The target was a flagellin, the building block of the bacterial flagellar filament, from Fibrobacterota. Its sequence, possibly just one domain, was: MRIGTTGNSLFNRNQRSLQSALMRLSTAQRINTASDDASGLAISEQLSSRVRGFRTAGRNVQDAMSAMNVSDGAGERVTDILQRQRELALQAGNGTLSDRDREMMDREFQQLNQEIEEISQNTEFNTQNVAQGSDLTDGNQEISAGPDGGDTIAIPEVDFRPETLGMDTATIATTADAQEALQSIDAALEQVSDQRSEIGSTINRFSTAISTIQTAETNTTAAESAIRDQDMARGIAQLTQEQLLSESSTQAFSLFREISSDHIMNLLQ

The starting binder was a nanobody: EVQLVESGGGLVQAGGSLRLSCVASGIIIEDHRIAWYRQPPGNERDWVATISKIIILYADSVKGRFTVSRDNAKNTLYLQMNSLEPEDTATYYCWDKNNKIWGQGTLVTVSS

Predicted structure:
């Protein structure tokens, strides 16, 4: 009777397979060694890198959007000041005012110009100026909105300085000057409105980009998990199969021993 | 020294055209906000037009008839006056708003 030898060889092969399956499961990773799946490891690392890239891009876009909201707030304040200056210019254009009255109005007008200058110089987000030209972008004017740095969104240059708006030399000290100032103020209001419209358009693009980035991050995370779960499911199925084969082999071996013993007994009888 | 010198004034009949020049020295005219003003005889000075690097502005009374332009190579500002009316009779001044410097003026007389 040589059945026992065959049963032991089958049992030993199943035990090695079981140990290998257990090792793969015990690390809680799909890929335990480089020999398991080199392209699966590379894909998993690529997906993990993209997830981190999307998270960084999301923060970049949110920061840029917050900076643009601060810039728009400065634009609103500048608009209010320009409207007050417009009121003064209309009053100073009245031919019935004395020269002293116009001079006093001009002092308020110049104080308002100085206030616009202060707003443009002092409006900051994260210590970067966002209302006097290039500080936020540092000349780049684009924000990275993708995981690889290639997807960018342009940021408008925002500059509310009186010299940029054409208000730096404006005065209302005479009726003629008040007429010129009124035209200058209307041009400045249009320029501020144009800049704020571009800020609003850019904020809308950022809101869309944030939604797209979040969806891409979620989908990429799900893809990474599916690759890991697929290997884990296969490993569990293989472990279960090998465990069942080991139990069947043990049961078969015990049955072979029992049958062999009965055959010997019958032969002796 | 900063100086503005106007020229081109003279006598012209109603409906005619005239081109005034304002030659600047001591400044780069492109970098400054320069205005044309006029003073009719016996009246207060009126604003006519303003030009800077960024904008060009006109008084309502001259829109469509007057055009201001700049020749940066010659450092000269021009005021092209078309469809002149007797009411345009005045001494025309160039004004550098940055330095607060007036030119000497050039007389324009429009006869009926």
């Amino acid at each position: 009777m040589r059945i026992g030898t065959t049963g032991n060889s089958l049992f030993n092969r199943n035990q090695r397979s079981l140990q290998s399956a257990l090792m793969r499961l015990s690390t809680a990773q799909r890929i335990n060694t480089a020999s398991d799946d080199a392209s699966g490891l590379a894909i998993s690392e690529q997906l993990s890198s993209r997830v981190r890239g999307f998270r960084t891009a999301g923060r970049n876009v949110q920061d840029a959007m917050s900076a643009m909201n601060v810039s728009d707030g400065a634009g609103e304040r500048v608009t209010d000041i320009l409207q007050r200056q417009r009121e003064l210019a209309l009053q100073a254009g009245n031919g019935t005012l004395s020269d002293r009255d116009r001079e006093m109005m001009d002092r308020e007008f110049q104080q308002l110009n100085q206030e616009i200058e202060e707003i443009s110089q002092n409006t900051e987000f994260n210590t970067q100026n966002v209302a006097q030209g290039s500080d936020l972008t540092d000349g780049n004017q684009e924000i990275s909105a993708g995981p690889d740095g290639g997807d960018t969104i342009a940021i408008p240059e925002v500059d509310f300085r009186p010299e940029t708006l054409g208000m730096d030399t404006a005065t209302i000290a005479t009726t003629a000057d008040a007429q010129e100032a009124l035209q200058s103020i209307d041009a400045a209001l249009e320029q501020v409105s144009d800049q704020r419209s571009e800020i609003g358009s850019t904020i809308n693009r950022f809101s869309t980009a944030i939604s797209t980035i979040q969806t891409a991050e979620t989908n990429t995370t799900a893809a990474e998990s599916a690759i890991r779960d697929q290997d884990m499911a296969r490993g569990i199925a293989q472990l279960t199969q090998e465990q069942l084969l080991s139990e069947s082999s043990t049961q078969a071996f015990s049955l072979f021993r029992e049958i062999s013993s009965d055959h010997i007994m019958n032969l002796l009888q | 020294e900063v100086q503005l010198v106007e020229s081109g004034g003279g006598l012209v009949q109603a409906g005619g055209s005239l081109r005034l020049s304002c030659v600047a020295s001591g400044i780069i005219i492109e970098d400054h906000r320069i205005a044309w003003y006029r003073q009719p005889p016996g009246n207060e000075r009126d604003w006519v037009a303003t030009i800077s690097k960024i904008i060009i502005l006109y008084a309502d009374s001259v829109k469509g008839r007057f055009t201001v332009s700049r020749d940066n190579a010659k450092n000269t500002l021009y005021l092209q006056m078309n469809s002149l009316e007797p009411e345009d009779t005045a001494t025309y001044y160039c004004w550098d708003k940055n330095n607060k410097i007036w030119g000497q003026g050039t007389l324009v007389t429009v006869s009926s």

None of these binders was made or tested, and their structures and binding effects are all predictions. Numbering runs sequentially along each chain and follows no antibody scheme.

The site combined a loop around target Gly166 and Thr169 with a helical face bearing the acidic Asp177 and Glu180. The binder's Tyr37, Trp47, Thr50 and Leu57 lay against that face, while its Arg33 and Lys97 reached both Glu180 and the loop. Each mutant was built on, and compared with, the best design so far, the incumbent.

## Mutant 1: I54K

Binder Ile54, in CDR2, rested against target Thr164. The predicted effect of I54K on binding was an increase, and the mutant became the incumbent. Lys54 made no lasting contact, though binder Lys97 gained a hydrogen bond to the backbone of target Thr169. Any benefit was probably indirect.

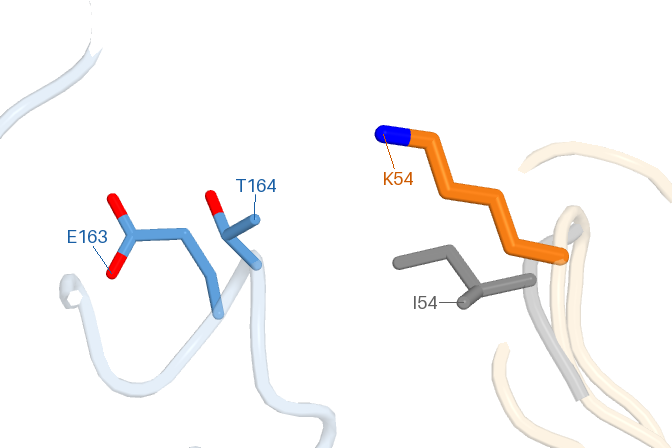
I54K near target Glu163 and Thr164, with the old side chain gray, the new one orange and target residues blue. The close-ups each come from a single predicted structure, whose polar contacts are dashed; the discussion ignores those that don't recur across predictions.

## Mutant 2: R33K

Binder Arg33, in CDR1, formed a salt bridge with target Glu180 and hydrogen bonds to Thr169, Ser184 and the Gly166 backbone. When R33K was applied, binding was expected to weaken, so arginine stayed. Lys33 reached only Thr169, and binder Lys97 lost its new backbone bond. Lysine kept the charge but apparently could not span loop and helix as the branched guanidinium group had.

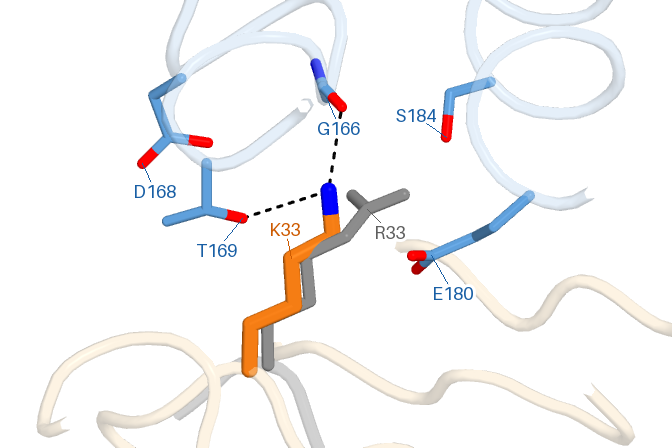
R33K with target Gly166, Asp168, Thr169, Glu180 and Ser184.

## Mutant 3: R33G

This change removed the same arginine side chain altogether. With R33G in place, the modelled binder held the target less well, and the incumbent stood. Gly33 had no stable partner, and binder Lys97 again lost its backbone bond, which suggested that the side chain's polar contacts mattered.

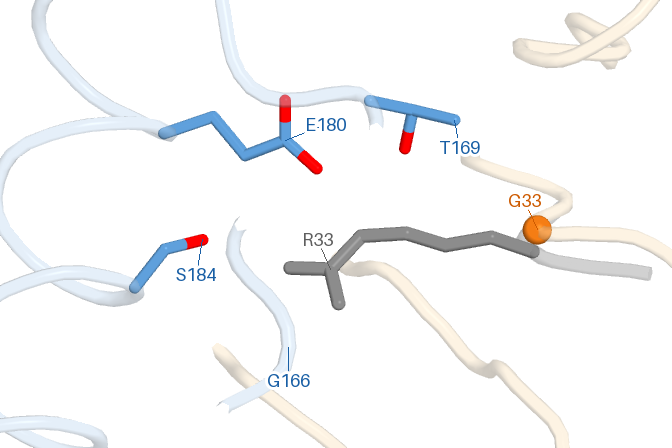
R33G with target Gly166, Thr169, Glu180 and Ser184.

## Mutant 4: L57G

Binder Leu57, in CDR2, lay against Gln183 and Ser184 on the target helix. For L57G, the computed effect was a large decrease in binding, and the change was dropped. No reliable bound arrangement emerged. Glycine probably gave up useful packing and may also have loosened the backbone.

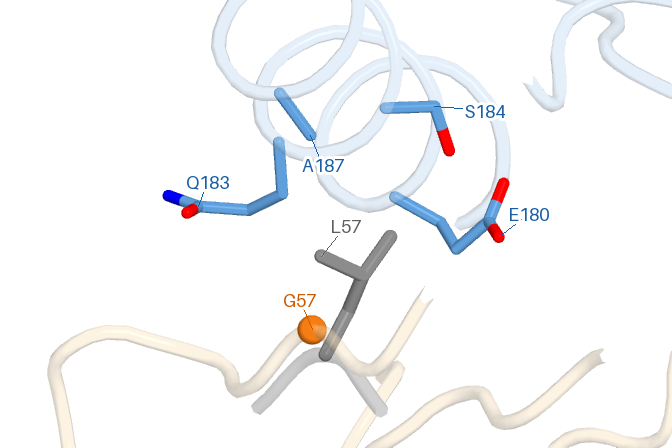
L57G with target Glu180, Gln183, Ser184 and Ala187.

## Mutant 5: I55R

Binder Ile55, in CDR2, only grazed target Leu165. Once I55R was applied, the hold on the target was predicted to strengthen, and the change was carried forward with I54K. Arg55 lay across target Ala187 and hydrogen-bonded to Gln191 and the Leu165 backbone. Its length and polar tip likely reached partners that isoleucine could not.

Binder Arg33 also rearranged, trading its bonds to target Gly166, Glu180 and Ser184 for a salt bridge with Asp168, a bond to the Glu163 backbone and packing against Thr169.

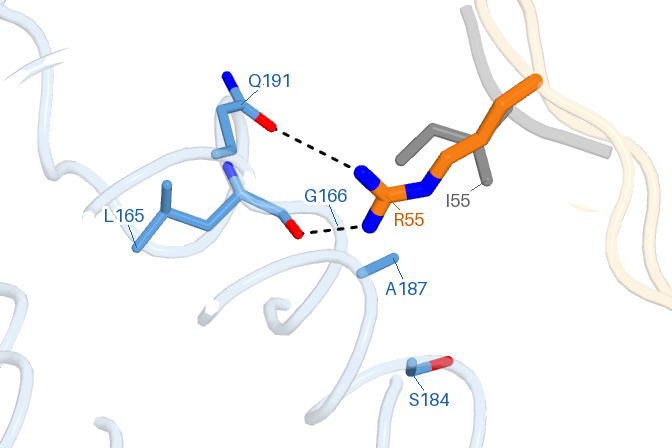
I55R with target Leu165, Ala187 and Gln191.

## Mutant 6: T50V

Binder Thr50, in CDR2, sat against target Glu180 and hydrogen-bonded to it. With T50V in place, the nanobody was predicted to bind far worse, and threonine was retained. The complex could not be modelled with confidence. Valine has nearly threonine's shape but no hydroxyl, so the missing hydrogen bond was the likely cause.

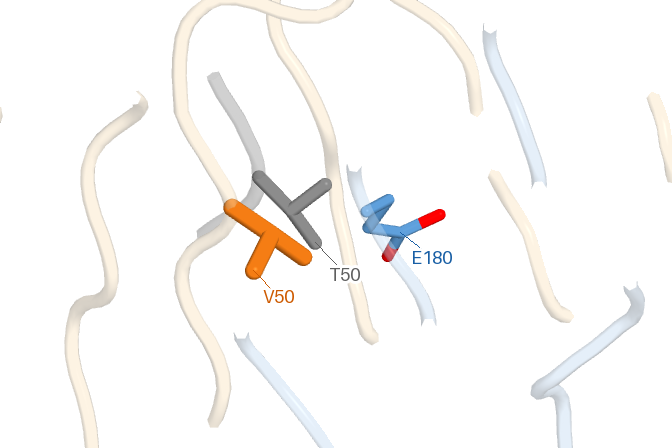
T50V beside target Glu180.

## Mutant 7: R33Y, R55K and L57R

Binder Arg33 engaged the target loop around Asp168, Arg55 reached Leu165, Ala187 and Gln191, and Leu57 covered Gln183 and Ser184. The predicted result of R33Y, R55K and L57R together was a steep fall in binding, and none was kept. There was no trustworthy pose to inspect, and the loss could not be assigned to any one change.

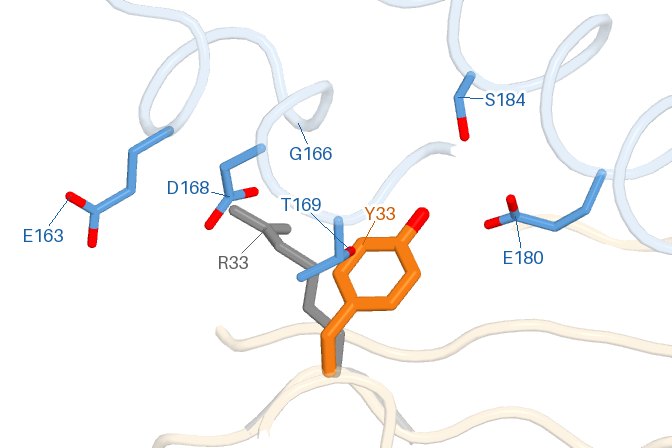
R33Y, with the mutant laid onto the earlier design's pose, near target Glu163, Gly166, Asp168 and Thr169.

## Mutant 8: R33K, N98Y and N99A

Binder Arg33 touched target Glu163, Gly166, Asp168 and Thr169. In CDR3, Asn98 brushed target Thr169, while Asn99 had no persistent contact. When R33K, N98Y and N99A were applied, binding was expected to strengthen, and all three passed into the incumbent.

Lys33 formed a salt bridge with Asp168 and a hydrogen bond to Thr169, while Tyr98 hydrogen-bonded to Asp168 and leaned on Thr169. Ala99 stayed unengaged. Binder Tyr37 and Lys63 gained hydrogen bonds to target Glu180 and Gln183, respectively. Lysine at 33 may have been tolerable now because arginine had already stopped bridging to Glu180, but this mutant could not separate the contributions.

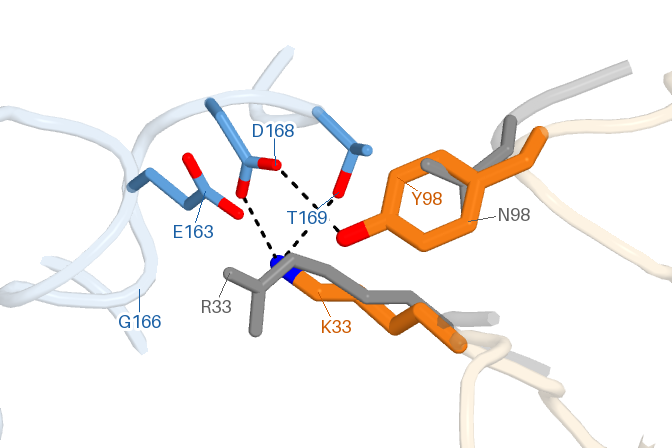
R33K and N98Y with target Glu163, Gly166, Asp168 and Thr169.

## Mutant 9: L57F

Binder Leu57 still rested on target Gln183 and Ser184. Carrying L57F, the nanobody bound far worse in the prediction, so leucine remained. No convincing placement was found. Given the glycine result, this patch seemed to want a moderately sized side chain, with a rigid ring fitting poorly.

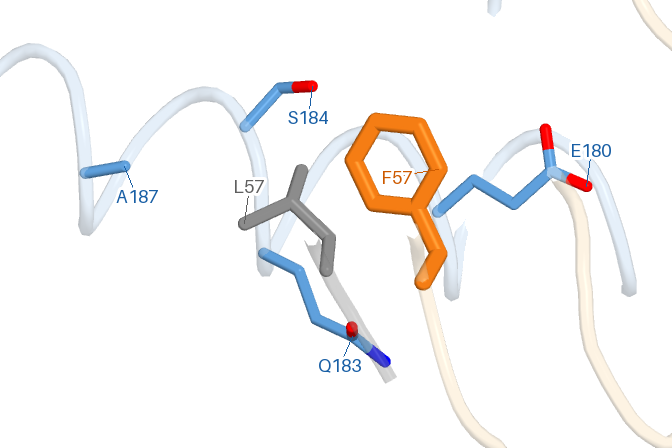
L57F with target Glu180, Gln183, Ser184 and Ala187.

## Mutant 10: T50D

Here an acid replaced binder Thr50, a hydrogen-bonding partner of target Glu180. The computed effect of T50D was a large loss of binding, and the incumbent held. The pose was uncertain, but aspartate would presumably have set one negative charge against another while removing a hydrogen-bond donor.

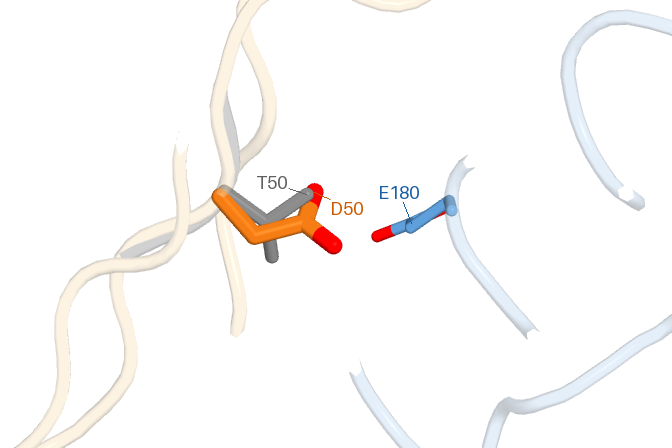
T50D beside target Glu180, with the mutant laid onto the earlier design's pose.

## Mutant 11: T50V, R55L and K97N

Binder Thr50 bonded to target Glu180, and Arg55 reached Leu165, Ala187 and Gln191. Lys97, in CDR3, paired with Glu180 and touched Thr169. When T50V, R55L and K97N were applied, binding was predicted to weaken sharply, and the set was discarded. No dependable complex resulted. T50V had been damaging alone and might have sufficed, leaving the cost of the other two unknown.

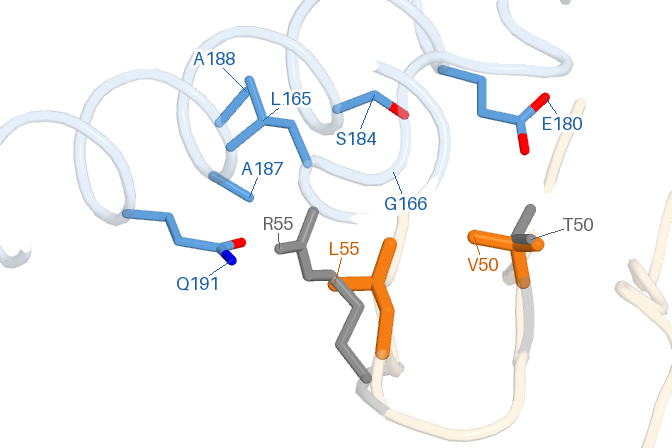
R55L and T50V, with the mutant laid onto the earlier design's pose, near target Leu165, Glu180, Ala187 and Gln191.

## Mutant 12: R55P, L57F and Y58F

In the binder's CDR2, Arg55 linked target Leu165 and Gln191, Leu57 met Gln183 and Ser184, and Tyr58 skimmed Gln183. With R55P, L57F and Y58F in place, modelled binding was much poorer, and the incumbent stayed. Pro55 lost the arginine's contacts, Phe57 lay over Gln183, Ser184 and Ala187, and Phe58 remained marginal. The lost bonds probably hurt, although L57F had also fared badly alone.

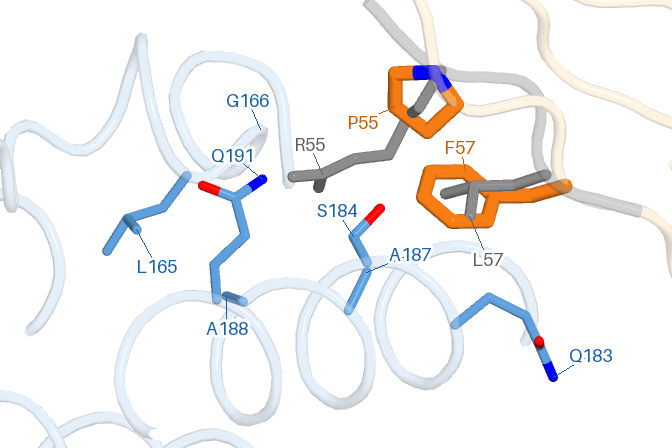
L57F and R55P with target Leu165, Gln183, Ser184, Ala187 and Gln191.

## Mutant 13: T50M

Binder Thr50 offered target Glu180 both packing and a hydroxyl. For T50M, the prediction was a large decrease in binding, and the change was set aside. Met50 still touched Glu180 but made no hydrogen bond. As with valine and aspartate, this pointed to a need for a small donor beside the carboxylate.

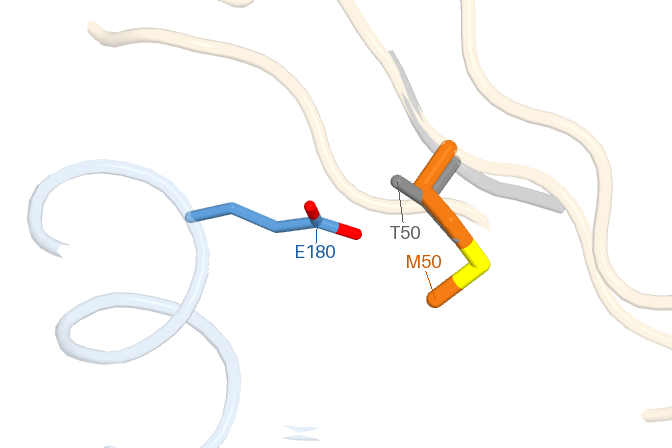
T50M beside target Glu180.

## Mutant 14: K54H

Binder Lys54 had no settled partner on the target. When K54H was applied, binding was expected to stay about the same, and the incumbent kept its lysine. His54 found no partner either, which probably explained the indifference.

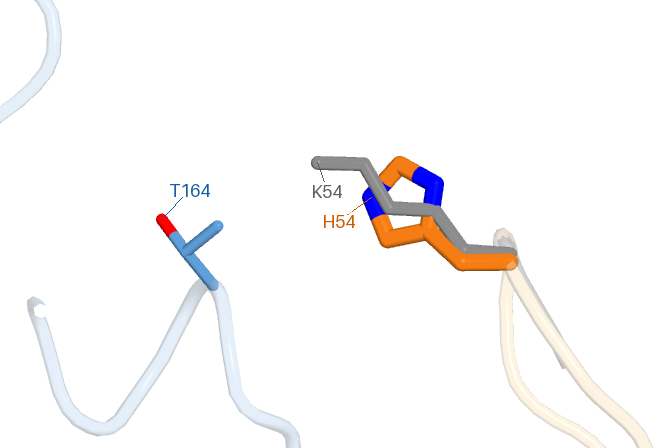
K54H near target Thr164.

## Mutant 15: Y98N

Binder Tyr98 bonded to target Asp168 and rested on Thr169. With Y98N restoring the original residue, the nanobody was predicted to bind worse, so tyrosine stayed. Asn98 scarcely reached Thr169, and the bonds from binder Tyr37 to target Glu180 and from binder Lys63 to target Gln183 disappeared. This reversion isolated Tyr98 as a contributor, likely because its ring covered the loop while carrying a hydroxyl to Asp168.

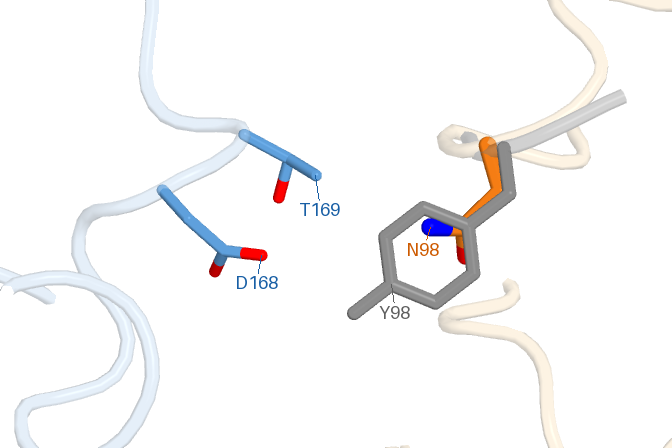
Y98N with target Asp168 and Thr169.

## What this flagellin wanted

The best design was mutant 8, carrying R33K, I54K, I55R, N98Y and N99A. Its interface was confidently modelled, and its predicted binding was far better than the starting binder's. Its sequence was: EVQLVESGGGLVQAGGSLRLSCVASGIIIEDHKIAWYRQPPGNERDWVATISKKRILYADSVKGRFTVSRDNAKNTLYLQMNSLEPEDTATYYCWDKYAKIWGQGTLVTVSS

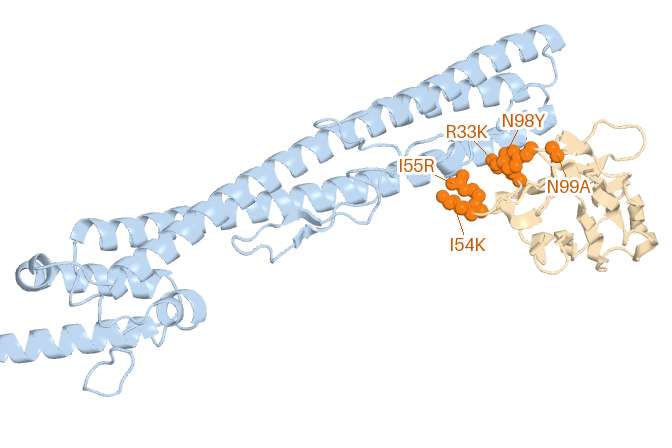
The whole final complex, with the target pale blue, the binder pale orange and side chains that differ from the start as orange spheres.

Along the target helix, the predictions favored a small hydroxyl-bearing side chain at binder position 50 for Glu180, a mid-sized aliphatic one at 57 for Gln183 and Ser184, and a long hydrogen-bond donor, arginine, at 55 for Gln191 and the Leu165 backbone. Binder Tyr37, Trp47, Lys63 and Lys97 completed that face, though none was changed alone.

At the target's Asp168 and Thr169, they favored tyrosine at binder position 98 and a positive side chain at 33, where the choice of arginine or lysine seemed to depend on the surrounding design. Binder position 54 accepted lysine or histidine about equally. The changes predicted to be worth avoiding were nonpolar or acidic replacements at 50, glycine or phenylalanine at 57, glycine at 33 and a return to asparagine at 98.